The chemical problem at this site is that greasy and charged surfaces lie close together. Aromatic side chains and glycine-rich patches sit among aspartates and lysines, so a binder has to cover nonpolar surface without leaving polar groups stripped of water and unpartnered. The target is an Activator of Hsp90 ATPase homologue 1/2-like C-terminal domain-containing protein from the Microgenomates group.

Target sequence, possibly a single domain: MRQTYLINSPISKVWKALVDPKQIDAWGGGPSKMSDEVGFKFTLWGSQIFGKNLLVSKHKKLVQEWWSGKDRWDEPSTTTFSLSEENGKTKLELVHENVPEKNAKDINSGWKDFYLGPLKQLLEQK

Starting 86-residue minibinder: MSRRARRRLYRARPRRLIRVLRRYAREAGQPDLFEGVTEESLRNEDSVRRISRAIRSLEEARRLAGFFWQTALYTLRTVSERLRRQ

This is the structural model for those sequences.
Amino acid sequence: MRQTYLINSPISKVWKALVDPKQIDAWGGGPSKMSDEVGFKFTLWGSQIFGKNLLVSKHKKLVQEWWSGKDRWDEPSTTTFSLSEENGKTKLELVHENVPEKNAKDINSGWKDFYLGPLKQLLEQK
Amino acid sequence: MSRRARRRLYRARPRRLIRVLRRYAREAGQPDLFEGVTEESLRNEDSVRRISRAIRSLEEARRLAGFFWQTALYTLRTVSERLRRQ
């Protein structure tokens, strides 16, 4: 699935909101463990969501393996966050792959309601 | 982060959560499921337990993935605890 956000905030602040645990906690993804290092094993919402950083290209691209603590998936899903600048704003593109089709609508709503929506809201209130 | 900025962030979370839950209920054909739920309801433990059960019922009706239904329950609990301490 794909989502695109235009965020009225510099690219460096949007990046920090994805990889800095203090920012993640501030927009509602905490308690979190996160970093900008390849191979880092992260957790979100305590340990309800967890995974690993697969590719990190600062201010450009973050690829992560994602698991849910409650779902019994045979394989992890993959998230890709891609950032670019657009007229003083940041364009953030999400691609979420290897998600069962039966869950796709609810996962799409969850990204907006609990992750990237709150992230955008935090950054634009400053 | 200033005290004022932290306060605004937390207030937005309760109202946003209630709006999201009401939208989910409407989409599931249960528009009245969260009727009467307000930010004040989140200060009451019995109300929070009832809301939590309603969220689980919506998960079954909407077939919500585990990724984000747990975040809704966690968010409700966290926001309720914060509001009860104010």

Every structure and binding outcome here is computed, not measured. Each variant is built on the best design so far, the incumbent, and compared with it. Residues are the binder's unless marked as the target's.

## Variant 1

Phenylalanine in place of Val20 is a predicted regression. It adds bulk to helix 2, but neither the start nor this variant docks convincingly, so contacts cannot say why.

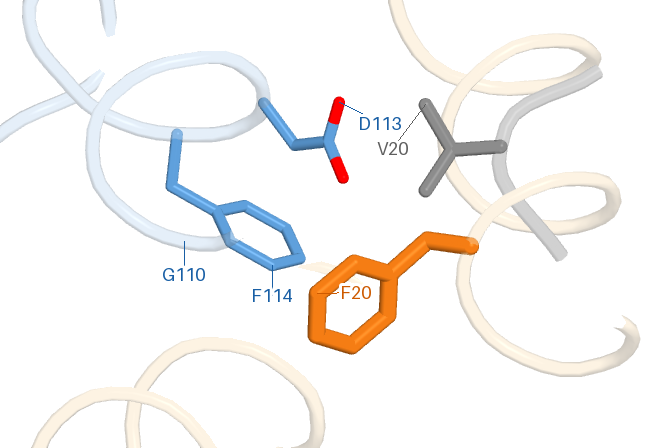
Phenylalanine (orange) in place of Val20 (gray), with target Asp113 and Phe114 (blue). Only one of the repeated predictions is pictured each time, with dashes for its possible hydrogen bonds; some don't hold up in repeat predictions, and the text doesn't count them.

## Variant 2

Methionine in place of Arg23 and Ala72, plus phenylalanine in place of Tyr24, adds up to a predicted setback. Helix 2 loses a charge and a hydroxyl while helix 5 gains bulk, with no trustworthy placement to interpret.

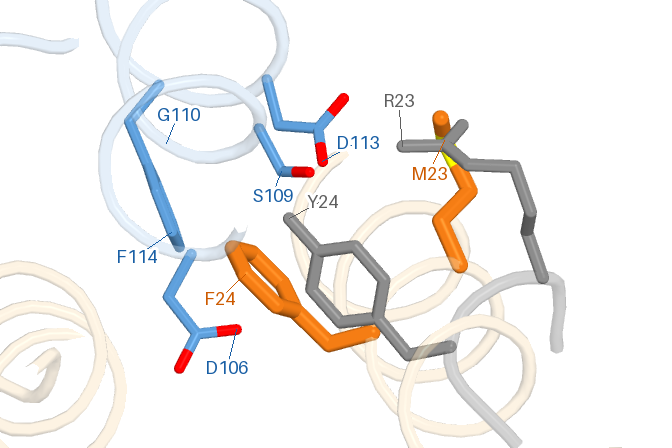
Phe24 and Met23 swapped in, with target Asp113 and Phe114.

## Variant 3

Honestly, tyrosine in place of Arg23, leucine in place of Phe67 and glutamate in place of Tyr74 look like a step backward in prediction. The docking stays uncertain, as does the cause.

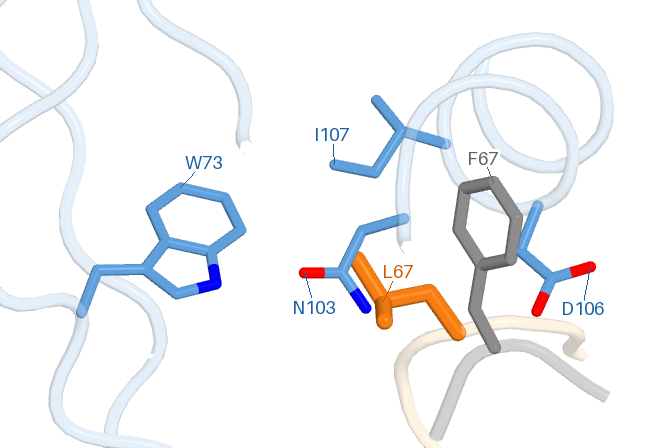
Leucine in place of Phe67, old binder overlaid on the new pose, with target Asp106 and Ile107.

## Variant 4

Methionine in place of both Ala12 and Arg16 is predicted to be about on par with the incumbent. Making this loop and helix 2 greasier leaves the binding mode unresolved, and neither swap is kept.

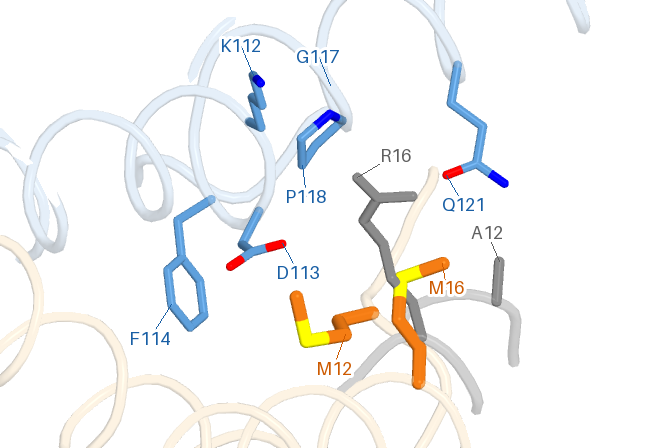
Met12 and Met16 swapped in, with target Pro118 and Gln121.

## Variant 5

With methionine in place of Arg23 alone, predicted binding deteriorates. That suggests the arginine is useful, though there are no dependable contacts to show how.

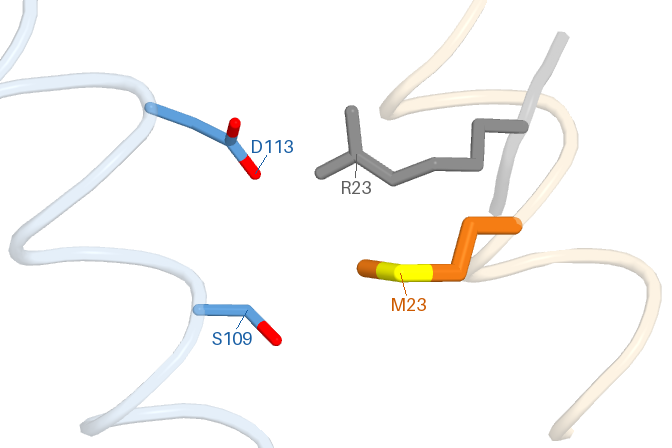
Methionine in place of Arg23, with target Ser109 and Asp113.

## Variant 6

Leucine in place of Ala12 with arginine in place of Phe67 is a computed regression. Helix 5 trades a ring for a charge, but the complex is too uncertain to blame either swap.

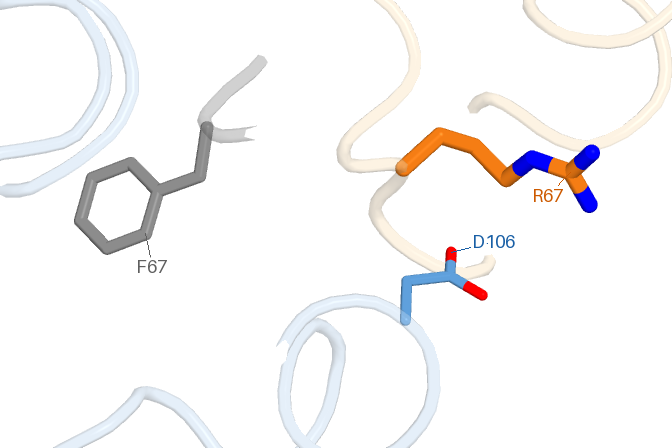
Arginine in place of Phe67, old binder overlaid on the new pose, with target Asp106.

## Variant 7

For glutamate in place of Arg50, threonine in place of Phe67 and alanine in place of Tyr74, the prediction is a setback. Helix 4 has a charge reversed and helix 5 sheds aromatic surface, again without interpretable contacts. The start remains the incumbent.

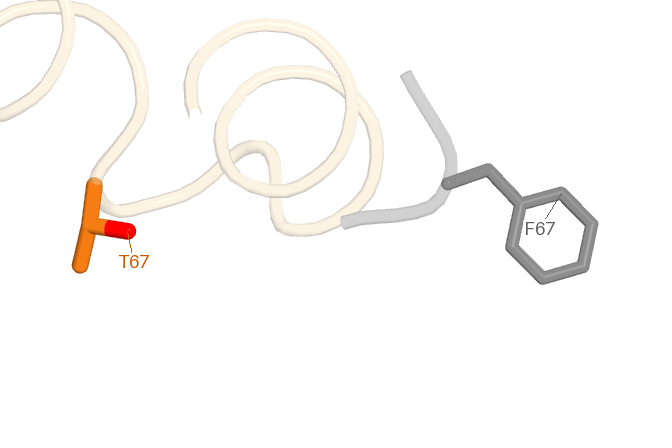
Threonine in place of Phe67, old binder overlaid on the new pose, with no target residue close enough to draw.

## Variant 8

Methionine in place of Phe68 with valine in place of Thr71 looks like an improvement in the model, and both carry forward. The binder now has a defined seat. On helix 5, Met68 lies against target Asp106, Gly110 and Phe114, while Val71 meets target Trp45 and Phe114.

Flexible methionine may fit the shallow surface over the glycine better than a rigid ring. Valine keeps threonine's shape but replaces its hydroxyl with a methyl, which should suit aromatic neighbours. Either or both could be responsible.

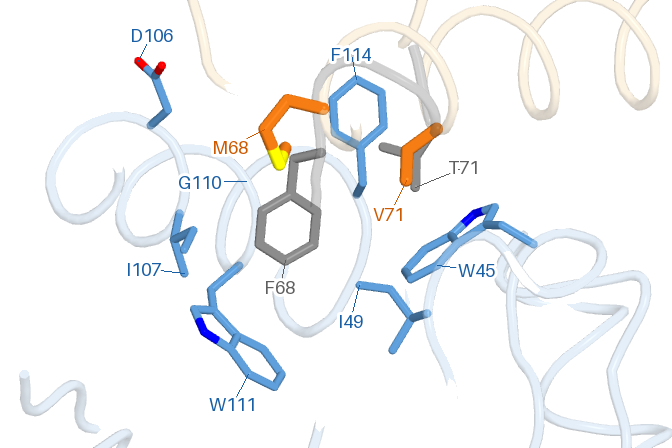
Met68 and Val71 swapped in, with target Trp45, Gly110 and Phe114.

## Variant 9

Histidine in place of Thr78 is expected to bind about as well as the incumbent. Further along helix 5, threonine only grazes target Gly30, whereas histidine hydrogen-bonds to its backbone and also covers target Pro31. The cost of shedding water may cancel the gain, and Thr78 stays.

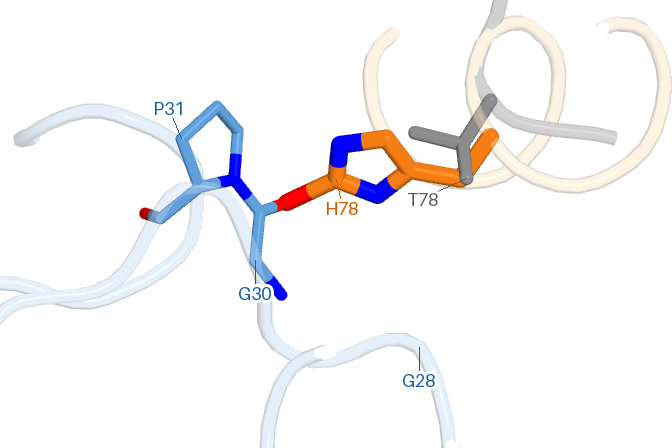
Histidine in place of Thr78, with target Gly30 and Pro31.

## Variant 10

With alanine in place of Val20 and methionine in place of Arg82, predicted binding is essentially unchanged. Ala20 still touches target Asp113 but no longer reaches target Phe114, and Met82 gives up a hydrogen bond to the backbone of target Asp25. Ala65 also stops packing against target Asp106. A new bond from the Phe67 backbone to target Asp71 may compensate. Neither swap is kept.

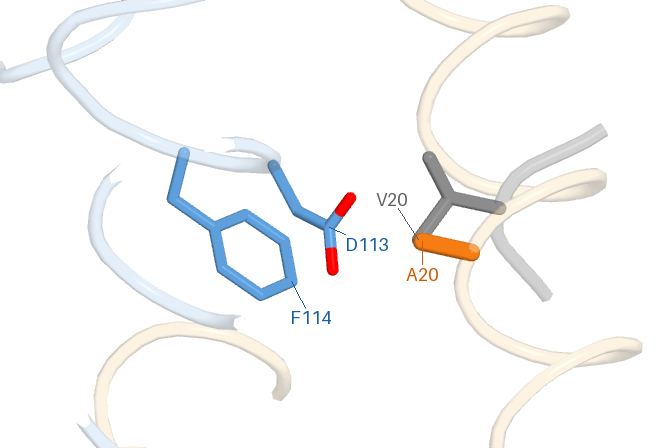
Alanine in place of Val20, with target Asp113 and Phe114.

## Variant 11

Lysine in place of each of Arg8, Phe67 and Met68 is a large predicted regression, and the defined docking disappears. In the incumbent, Arg8 bonds to the backbone of target Lys126, Phe67 rests on target Ile49, Ser68 and Ile107, and Met68 covers target Gly110 and Phe114. Forcing charges onto that largely nonpolar surface is a plausible cause.

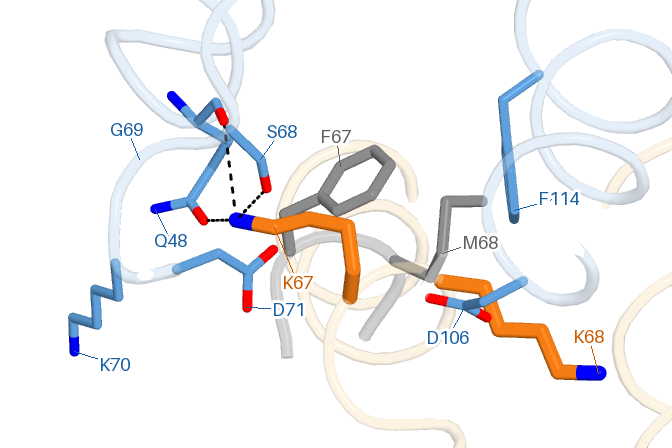
Lys67 and Lys68 swapped in, with target Ser68, Asp106 and Phe114.

## Variant 12

Glutamine in place of Ala5 comes out as a neutral change in prediction and is dropped. This helix 1 position, previously without a stable partner, reaches target Lys126, while Ala65 loses its packing on target Asp106. Touching a flexible terminal lysine probably buys little.

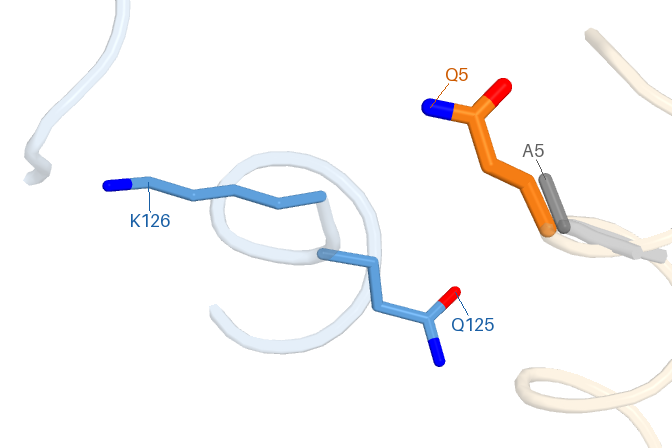
Glutamine in place of Ala5, with target Gln125 and Lys126.

## Variant 13

Glutamate in place of Leu9, lysine in place of Arg23 and phenylalanine in place of Tyr24 look like a step backward, with no reliable modelled placement. In the incumbent, Leu9 touches target Leu122, while target Asp113 takes a salt bridge from Arg23 and a hydrogen bond from Tyr24. Charging a greasy contact, shortening the cation and deleting the hydroxyl could each hurt.

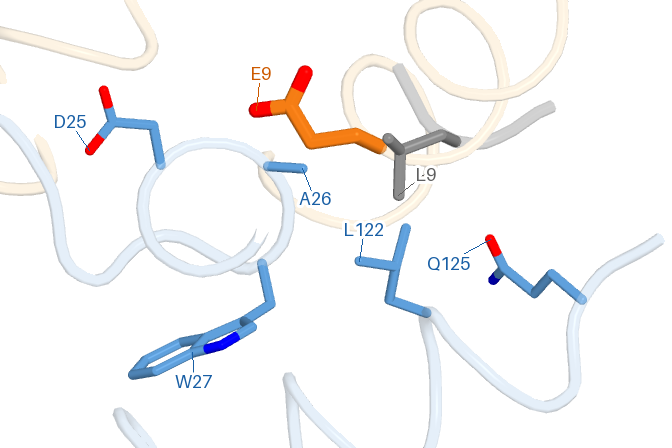
Glutamate in place of Leu9, with target Ala26 and Leu122.

## Variant 14

Aspartate in place of Glu59 with valine in place of Ala65 is predicted to give a poorer binder, whose docking is uncertain. Glu59 on helix 4 has no lasting target contact, but loop residue Ala65 nestles against target Asn103 and Asp106, bonding to the latter through its backbone. A branched side chain might crowd that loop, though the swaps are not separated.

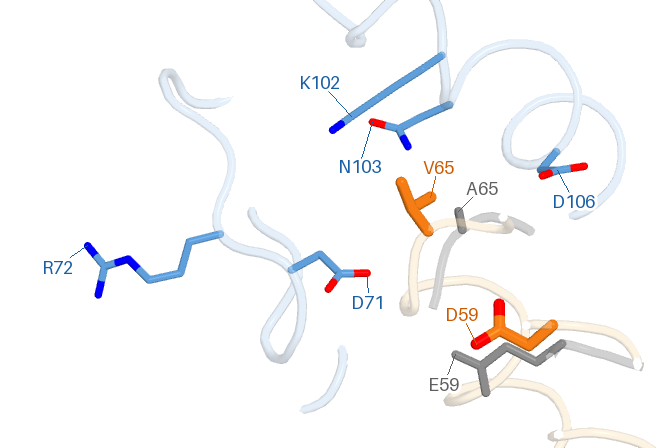
Val65 and Asp59 swapped in, with target Asn103 and Asp106.

## Variant 15

With glycine in place of Arg16, leucine in place of Tyr24 and arginine in place of Gly66, predicted binding deteriorates sharply and no clear pose survives. The incumbent's Arg16 lies across target Gly117 and Pro118, bonding to target Gln121 and the backbone of target Lys112 and Asp113. Glycine removes that side chain and may loosen helix 2. Losing Tyr24's ring against target Phe114, or the loop flexibility of Gly66, could also contribute.

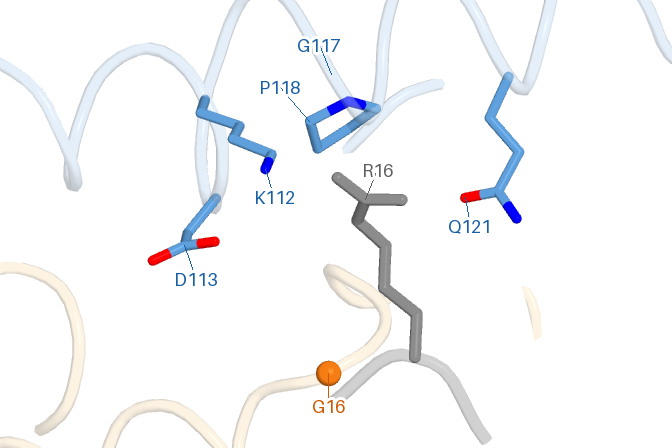
Glycine in place of Arg16, with target Lys112, Pro118 and Gln121.

## Variant 16

Serine in place of Gly66, threonine in place of Phe67 and isoleucine in place of Tyr74 give a large predicted improvement and become part of the incumbent. Where glycine had no steady partner, Ser66 hydrogen-bonds to target Asp106. Thr67 exchanges the ring's packing for contact with target Gln48 and hydrogen bonds to the backbone of target Gly69 and Lys70, while its own backbone bonds to target Asp71.

Ile74 keeps tyrosine's contact with target Trp45 and Gln48 but leaves target Pro31 and Gly46. Thr75 gains a bond to target Trp45, and Ala65's packing on target Asp106 goes. Smaller side chains may let helix 5 settle where its polar groups find partners. No swap earns sole credit, and Thr67 also appears in the unsuccessful variant 7.

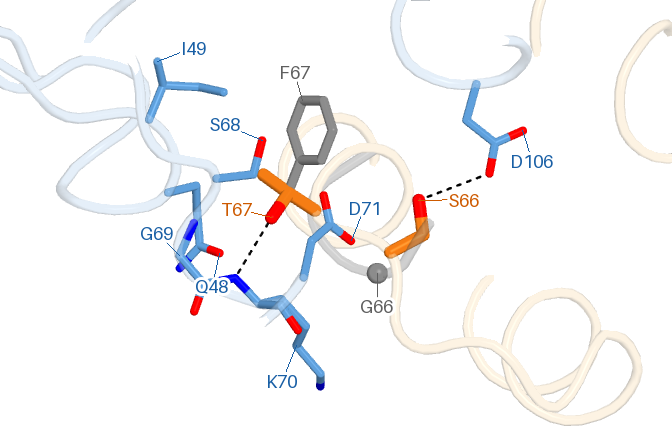
Thr67 and Ser66 swapped in, with target Gln48, Gly69, Lys70, Asp71 and Asp106.

## Variant 17

Leucine in place of Val71 with valine in place of Ala72 amounts to a large predicted setback. Both positions still touch target Phe114, and Leu71 keeps target Trp45 while adding target Gln48. However, Ser66, Thr75 and Arg82 lose their hydrogen bonds to target Asp106, Trp45 and Asp25, respectively. Extra central bulk probably shifts helix 5 away from its polar partners.

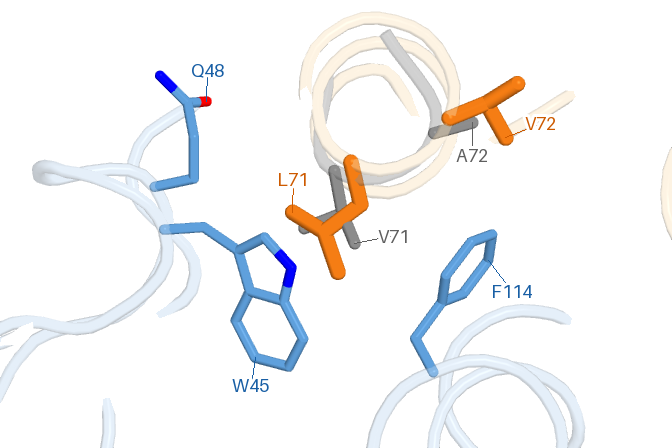
Leu71 and Val72 swapped in, with target Trp45, Gln48 and Phe114.

## Variant 18

Honestly, tyrosine in place of Gln70 looks like an improvement in prediction, and it is kept. This helix 5 position touches target Gln48 and Lys70 either way, but a ring may offer those long side chains a broader surface.

Elsewhere, Tyr10 gains contact with target Asp25, and Arg13 bonds to target Gln125. Thr67 trades its packing on target Gln48 and its bond to target Gly69 for a bond to that glutamine's backbone. Tyr24 loses its bond to target Asp113. The benefit may therefore be partly indirect.

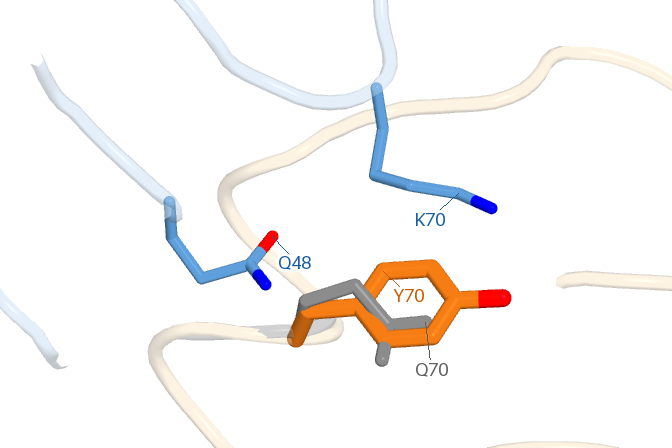
Tyrosine in place of Gln70, with target Gln48 and Lys70.

## Variant 19

Alanine in place of Leu9 with glutamate in place of Arg16 is expected to bind more poorly than the incumbent. Ala9 loses leucine's contact with target Ala26 and merely brushes target Leu122 and Gln125. Glu16 only skims target Gln121, abandoning arginine's network, and Arg8 and Tyr10 lose contacts with target Gln125 and Asp25, respectively. A carboxylate cannot donate a hydrogen bond to a backbone carbonyl, which may explain part of the loss.

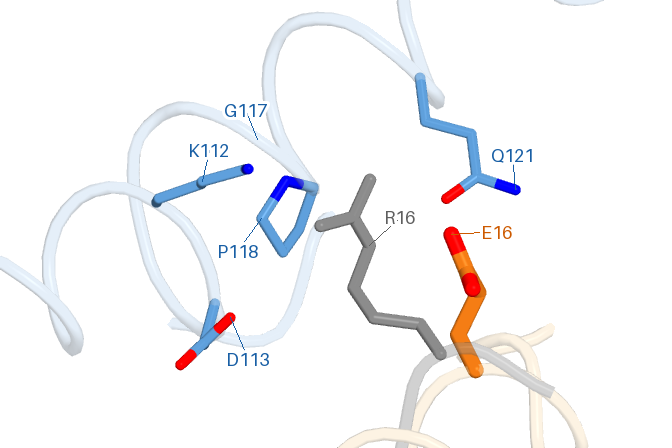
Glutamate in place of Arg16, with target Lys112, Pro118 and Gln121.

## What this target wants

The best design is variant 18, predicted to bind far better than the start and with a confidently modelled interface. It carries Ser66, Thr67, Met68, Tyr70, Val71 and Ile74.

Final sequence: MSRRARRRLYRARPRRLIRVLRRYAREAGQPDLFEGVTEESLRNEDSVRRISRAIRSLEEARRLASTMWYVALITLRTVSERLRRQ

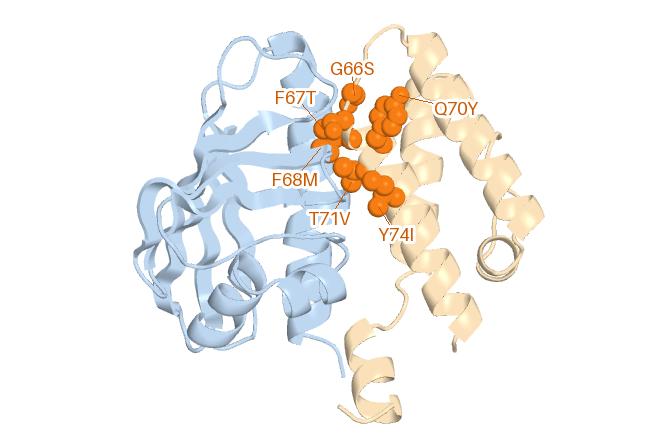
The final complex, target pale blue and binder pale orange, with side chains that differ from the start as orange spheres.

The predictions favor a compact nonpolar face on helix 5, with Val71, Ala72 and Ile74 over the patch formed by target Trp45 and Phe114, and flexible Met68 over target Gly110. Around it they favor small hydrogen-bonding side chains at 66, 67 and 75, and tyrosine at 70. Among the retained swaps, only that tyrosine is tested alone.

Outside helix 5, the models support keeping leucine at 9, arginine at 16 for the target's backbone and Gln121, and arginine at 23 opposite target Asp113. Judging from combined swaps, they disfavor lysines at 67 and 68, added bulk at 71 and 72, and glycine or glutamate at 16. Extra contacts at the rim, as at 5 and 78, bring no clear predicted gain.